# Mutating a nanobody against a DUF2794 protein

The target is a DUF2794 domain-containing protein from Alphaproteobacteria.

Target sequence: MAAGGFTSGSVVPFPGGHNGPGQGQGQGQGQPAQVGFDRLELQRILDLYGRMVAAGLWRDYAMDFAREAASFSAFRRAAERPQARIEKRPSLRGKQGMWTLFGEVGQVLKRGHDLSNVLSPLERKLLKVVED

Starting nanobody, numbered sequentially: QVQLQESGGGLVQAGGSLRLSCVASGRTDSLLMTVWFRQAPGKERKFVAAIVGSRTYYAESVKGRFTISRDNAKNTVHLQMNSLKPEDTAVYYCHSISFEGGAAYWGKGTQVTVSS

In silico complex, binder last:
Amino acid sequence: MAAGGFTSGSVVPFPGGHNGPGQGQGQGQGQPAQVGFDRLELQRILDLYGRMVAAGLWRDYAMDFAREAASFSAFRRAAERPQARIEKRPSLRGKQGMWTLFGEVGQVLKRGHDLSNVLSPLERKLLKVVED
Amino acid sequence: QVQLQESGGGLVQAGGSLRLSCVASGRTDSLLMTVWFRQAPGKERKFVAAIVGSRTYYAESVKGRFTISRDNAKNTVHLQMNSLKPEDTAVYYCHSISFEGGAAYWGKGTQVTVSS
Repeated sequence: MAAGGFTSGSVVPFPGGHNGPGQGQGQGQGQPAQVGFDRLELQRILDLYGRMVAAGLWRDYAMDFAREAASFSAFRRAAERPQARIEKRPSLRGKQGMWTLFGEVGQVLKRGHDLSNVLSPLERKLLKVVED
Repeated sequence: QVQLQESGGGLVQAGGSLRLSCVASGRTDSLLMTVWFRQAPGKERKFVAAIVGSRTYYAESVKGRFTISRDNAKNTVHLQMNSLKPEDTAVYYCHSISFEGGAAYWGKGTQVTVSS
């Protein structure tokens, strides 16, 4: 509904000083057969988001929920390309795994069955920044 | 579906303390993360602190001085701000994310002014 870094299929910027609360909205519910994140999956993604934003690497985010996939995209600024996109695609469960991590230019950084393992390139990036 | 209301802002002398509260009402049982951001005049909005489930995260500039906590019985997240400095002057915004559909909510902001 309201912003905070969320709308279906769009970037949700943080509010500016004169703009008030952020734009975007959480309107993706009520649609049949949409892929979503379960509670533990989203908690893991948001734990990473919290660490990334605390380190100054990310600022804004967007989530998208479609019939084929759910995704979480992270941004340094809402008007820029995403720094990363985390995608859950259940149709790949029997193949390479349902999780894919995309990098800044849309390249696949990692794919797999385990969310925590697929997020490891981002964890390594965070460790480099935090160490210095 | 969820409304957030901040309180606890105001004018305080440097070295003083304030306690901000973010009260959630409505369908609050699906809220997973709450974040405090701040924005000073003429500056970009900045992350202050977050609580995700039981884990807490802080911007480096506030570590050791600010504490975020949750009171589930009152659907309230607090930001205890100690040893305040003039550079902490800003509008503080509360932001929450629900795991149901990833819905996000913002408060209107509360002004904190730290005078020297």

All structures and binding effects here are predicted rather than measured, and may be mistaken.

## Round 1: E100D

Q: The starting nanobody is our template, the best design so far. Its E100, in CDR3, has no steady contact with the target. With E100D, is binding tightened or loosened?

A: Seemingly neither, in the prediction, so the template stays. The pose shifts, but the shorter acid finds no lasting partner either.

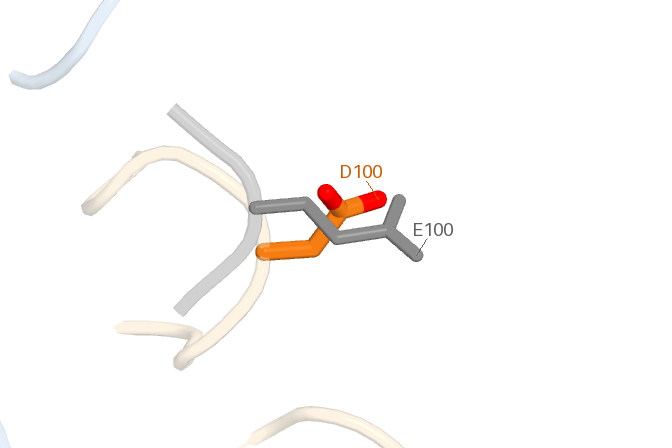
E100D, with the old side chain gray and the new one orange; target residues, blue in close-ups, are too distant to be drawn here. Dashes in these pictures mark polar contacts in a single prediction; the text counts only contacts that most of the models share.

## Round 2: E100F

Q: How does E100F, which swaps the same unengaged glutamate for an aromatic ring, affect recognition of the target?

A: Predicted recognition looks essentially the same, and E100 stays. The pose moves without bringing F100 into steady contact, suggesting that this side chain contributes little.

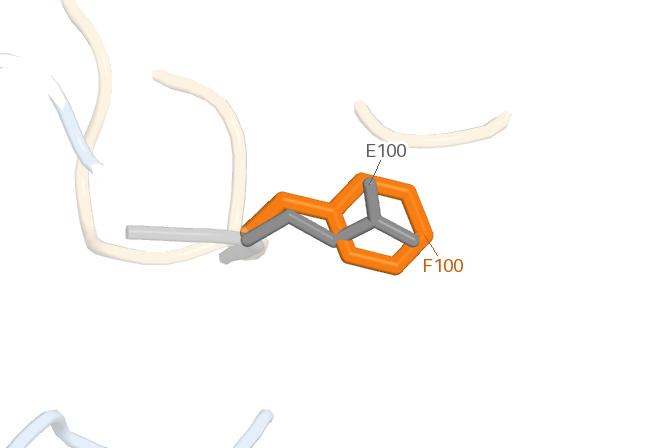
E100F, with no target residue near enough to draw.

## Round 3: L31I, L32I and G101Y

Q: In CDR1, L31 has no stable contact, while L32 rests on target L42, Q43 and L46. In CDR3, G101 grazes target F65. Do L31I, L32I and G101Y together leave binding increased, decreased or unchanged?

A: Increased, as modelled, and all three enter the template. In a shifted pose, Y101 lies against target Q27, Q34, G36 and F65 and hydrogen-bonds to the Q34 backbone. I32 keeps leucine's partners and adds target R39, which also brushes I31 and gains a backbone hydrogen bond with binder D29. Tyrosine's reach plausibly helps, but this round cannot apportion the credit.

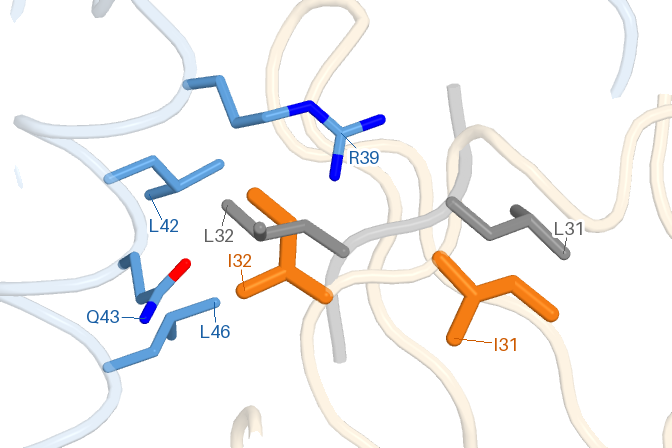
L31I and L32I with target R39, L42, Q43 and L46.

## Round 4: Y101D

Q: Binder Y101 now spans target Q27, Q34, G36 and F65. Is Y101D favourable or unfavourable for binding?

A: Strongly unfavourable, by prediction, so Y101 stays. The pose shifts, and D101 holds no steady contact. A short, charged side chain is probably a poor neighbour for the nonpolar ring of F65.

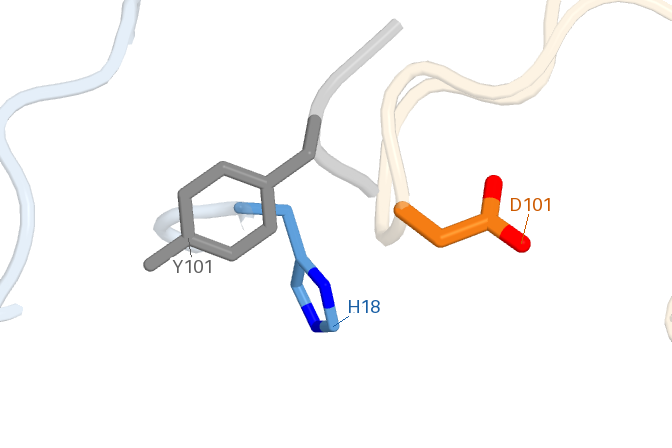
Y101D with target H18, the old binder laid onto the new pose.

## Round 5: I32R

Q: Binder I32 sits against R39, L42, Q43 and L46 on a target helix. With I32R, is binding tightened or loosened?

A: Greatly loosened, by the look of the prediction, and I32 stays. No reliable pose emerges. Arginine would bring a long, positive side chain to a leucine-rich patch beside target R39, a likely mismatch in both shape and charge.

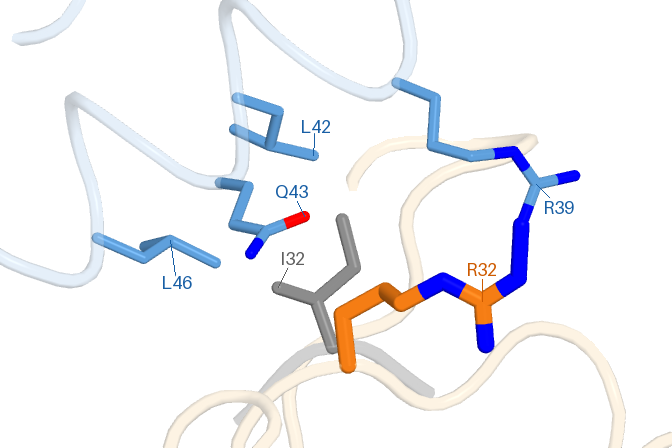
I32R with target R39, L42, Q43 and L46.

## Round 6: F99K

Q: F99, in CDR3, leans on target R39. What does F99K do to recognition?

A: Predicted recognition suffers badly, so the template is unchanged. The nanobody can no longer be placed with confidence. A flat ring can lie comfortably along arginine, whereas lysine's positive charge may repel it.

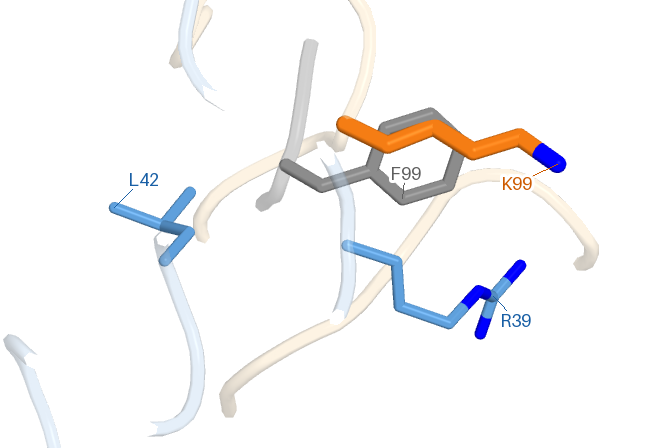
F99K with target R39 and L42.

## Round 7: V52Y

Q: V52, in CDR2, nestles against target L46 and D47. Is binding increased, decreased or unchanged by V52Y?

A: Sharply decreased, as computed, and V52 stays. There is no trustworthy pose to inspect, but tyrosine may simply be too large for the space valine occupies against the helix.

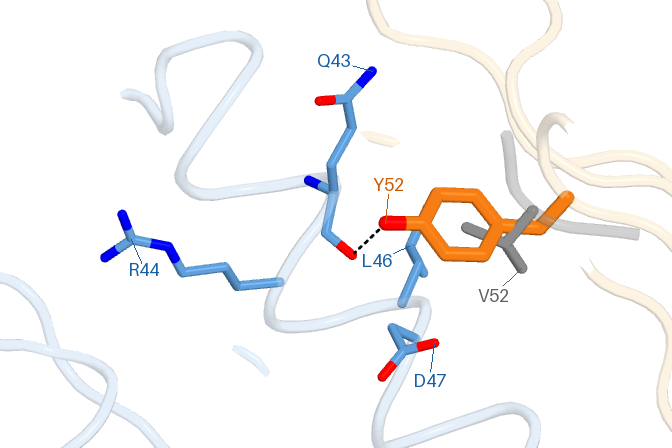
V52Y with target Q43, R44, L46 and D47.

## Round 8: Y101L

Q: Binder Y101 touches target Q27, G36 and F65, and both contacts and hydrogen-bonds to Q34. Does Y101L favour or disfavour binding?

A: Neither; the prediction looks neutral, and Y101 stays. Leucine loses the hydrogen bond and only skims F65. The contacts don't explain why this costs so little, though leucine does avoid aspartate's charge.

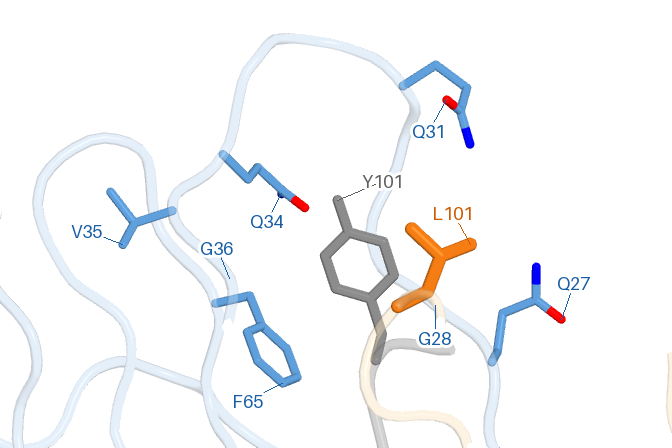
Y101L with target Q27, G28, Q31, Q34, V35, G36 and F65.

## Round 9: Y101I

Q: Y101I replaces that same tyrosine with a side chain that branches nearer the backbone. Does binding tighten or loosen?

A: Apparently neither, as modelled, so the template holds. I101 settles against target F65 alone. With leucine and isoleucine both tolerated, nonpolar character seems to matter more here than tyrosine's hydrogen bond.

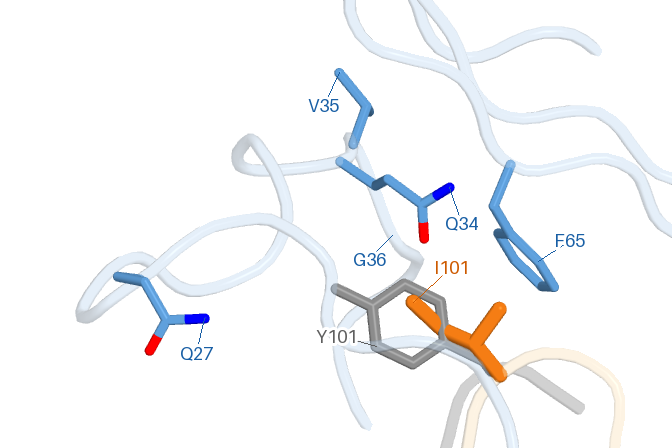
Y101I with target Q27, Q34, V35, G36 and F65.

## Round 10: I32S, Y58F and G102V

Q: Binder I32 covers target R39, L42, Q43 and L46. Y58, in CDR2, just reaches target A54, and G102, in CDR3, brushes target L42, M63 and F65. How does recognition respond to I32S, Y58F and G102V?

A: It suffers greatly in the prediction, and none is kept. No dependable pose is found. Serine may give up nonpolar packing, and valine may crowd a spot where glycine fits, but no single mutation can be blamed.

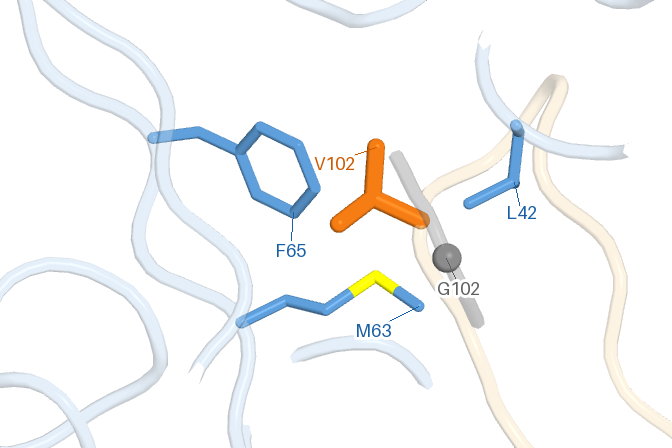
G102V with target L42, M63 and F65, the variant laid onto the template's pose.

## Round 11: D29S, I32R and Y105R

Q: D29, in CDR1, makes a backbone hydrogen bond with target R39, I32 lies on the same helix, and Y105, in CDR3, grazes target G24. With D29S, I32R and Y105R, is binding increased, decreased or unchanged?

A: Predicted binding is much decreased, and the template stands. The pose is again uncertain. I32R alone has a similar effect in round 5, so it could account for this loss, leaving us unable to judge the other two.

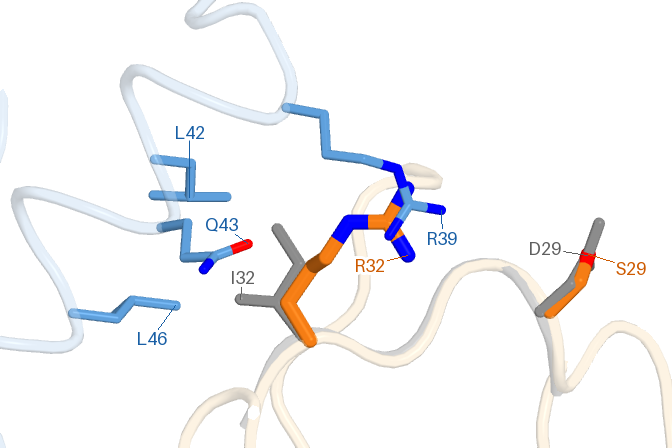
I32R and D29S with target R39, L42, Q43 and L46, the variant laid onto the template's pose.

## Round 12: F99H

Q: Binder F99 rests its ring on target R39. Is F99H favourable or unfavourable?

A: Favourable for predicted binding, and H99 joins the template. Histidine keeps the packing and adds a hydrogen bond to the R39 backbone, although framework R45 loses its salt bridge with target D60. The site seems to suit a flat, largely uncharged ring, especially one with a polar edge.

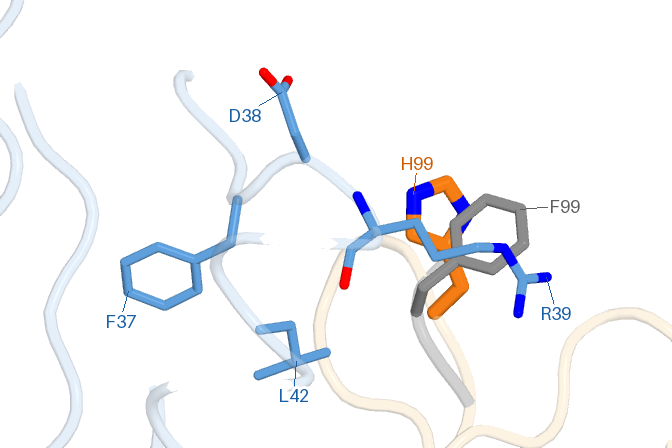
F99H with target F37, D38, R39 and L42.

## Round 13: I32L

Q: In this template, binder I32 touches target R39, Q43 and L46. Does restoring the original residue with I32L tighten or loosen binding?

A: It loosens it, going by the prediction, so I32 stays. The pose shifts, and leucine keeps R39 and L46 while trading Q43 for L42. The two side chains are the same size, so branching probably makes the difference.

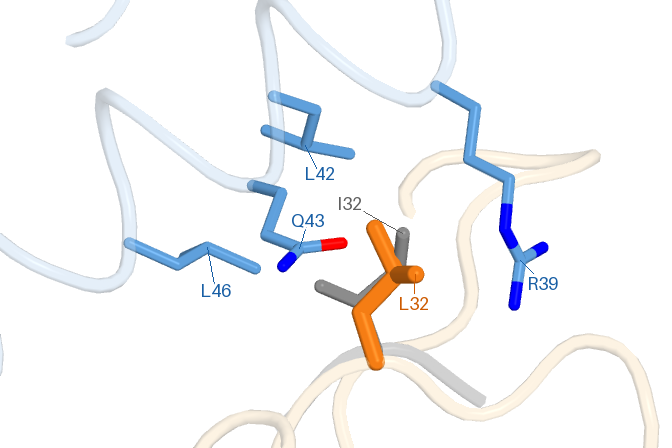
I32L with target R39, L42, Q43 and L46.

## Round 14: R55I

Q: R55, in CDR2, forms a salt bridge with target D47. How does R55I affect recognition?

A: Modelled recognition suffers heavily, and R55 stays. Isoleucine scarcely reaches D47, the pose shifts, and binder V52 also loses its contact with that aspartate. The charge pair probably anchors CDR2 to the helix.

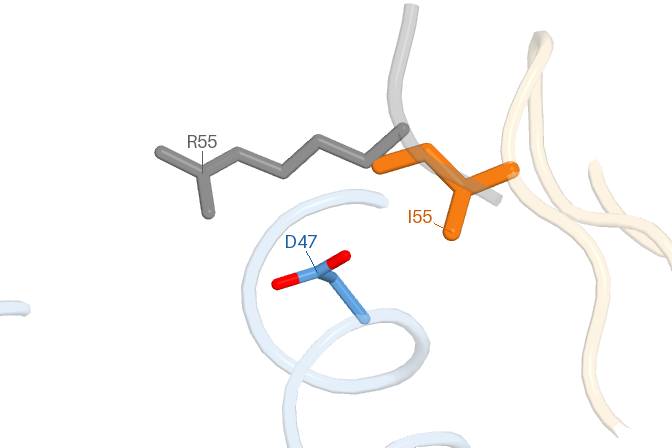
R55I with target D47.

## Round 15: Y57H

Q: Y57, in CDR2, hydrogen-bonds to target D47 and lies over G50 and R51. Is binding increased, decreased or unchanged by Y57H?

A: Increased, by prediction, and H57 enters the template. Histidine keeps the same contacts, while the pose shifts and framework R45 gains a hydrogen bond to target T7. The local contacts don't explain the gain; perhaps the smaller ring lets the nanobody seat better.

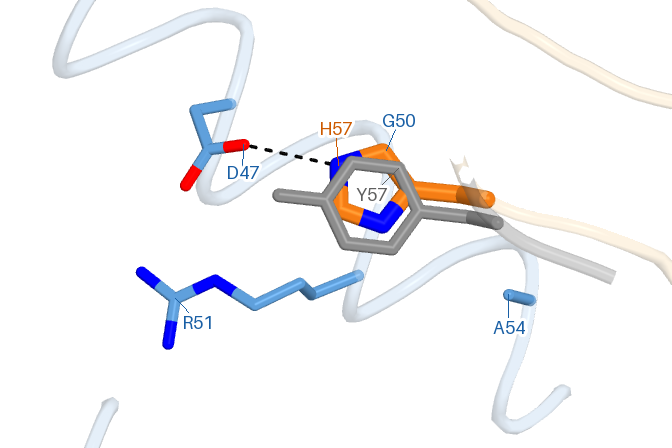
Y57H with target D47, G50, R51 and A54.

## Round 16: I32H

Q: Binder I32 still meets target R39, Q43 and L46. Is I32H favourable or unfavourable for binding?

A: Very unfavourable, as computed, so I32 stays. No convincing pose results. A rigid, polar ring is probably a poor substitute for a branched hydrocarbon on this patch.

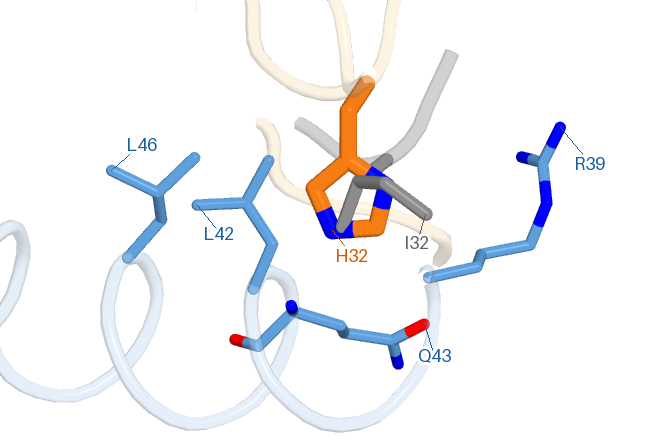
I32H with target R39, L42, Q43 and L46.

## Round 17: I32L

Q: With H57 now in the template, I32L again replaces the isoleucine facing target R39, Q43 and L46. Is binding tightened or loosened?

A: Seemingly neither in this prediction, and I32 is retained. Leucine again trades Q43 for L42 in a shifted pose, and binder R45 loses its contacts with target F6 and T7. These changes don't explain the difference from round 13, but isoleucine's advantage appears to depend on context.

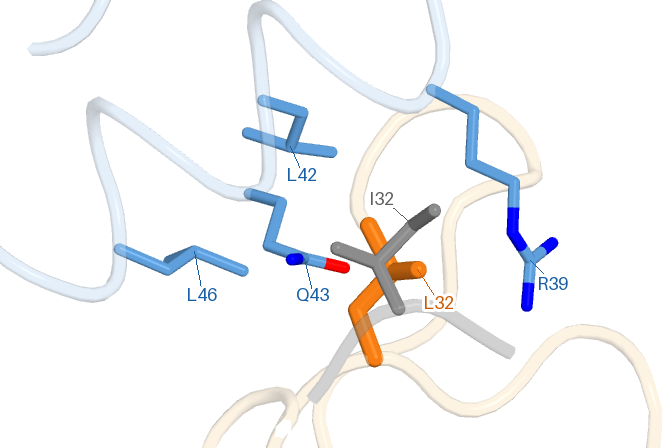
I32L with target R39, L42, Q43 and L46.

## Round 18: M33L, H57Y and Y101G

Q: M33, in CDR1, touches target L46 and Y49. Binder H57 engages target D47, G50 and R51, and Y101 engages target Q34, G36 and F65. What do M33L, H57Y and Y101G do to recognition?

A: Predicted recognition suffers severely, and none is kept. L33 misses Y49, Y57 keeps histidine's contacts, and G101 only grazes F65. As the pose shifts, binder D29 loses its bond with target R39, and binder R45 parts from target F6 and T7. Thinner packing at 33 and 101 and the reversal of round 15 may all contribute.

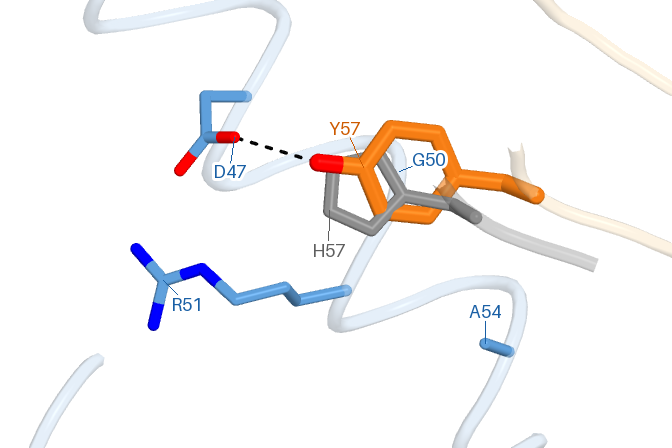
H57Y with target D47, G50, R51 and A54.

## What this target wants from a binder

The best design is the template from round 15, carrying L31I, L32I, Y57H, F99H and G101Y. It is predicted to bind far better than the start, with a confidently modelled interface.

Final sequence: QVQLQESGGGLVQAGGSLRLSCVASGRTDSIIMTVWFRQAPGKERKFVAAIVGSRTHYAESVKGRFTISRDNAKNTVHLQMNSLKPEDTAVYYCHSISHEYGAAYWGKGTQVTVSS

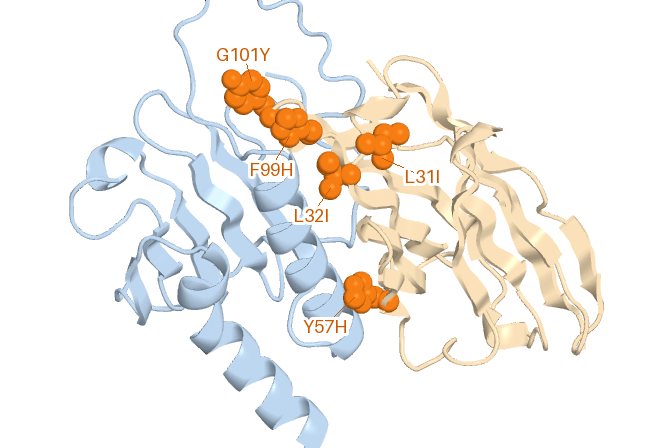
The final complex, with the target pale blue, the binder pale orange and the side chains that differ from the start as orange spheres.

The predictions favour nonpolar side chains around target L46, supplied by binder I32, M33, V52 and I97. Isoleucine is the safest choice at 32, with leucine comparable in only one of two templates. Target D47 calls for polar partners: a salt bridge from R55 and a hydrogen bond from position 57, where histidine outperforms tyrosine.

In CDR3, the favoured residues are histidine at 99, against target R39, and tyrosine, leucine or isoleucine at 101, near target F65. Position 100 tolerates both an acid and an aromatic ring. Binder H95 hydrogen-bonds to target Y61, while framework F47 covers target V53 and A54 and framework E44 pairs with target R59 and R77, though no round tests these contacts.

The predictions argue against arginine or histidine at 32, tyrosine's bulk at 52, losing the salt bridge at 55, lysine at 99 and aspartate at 101.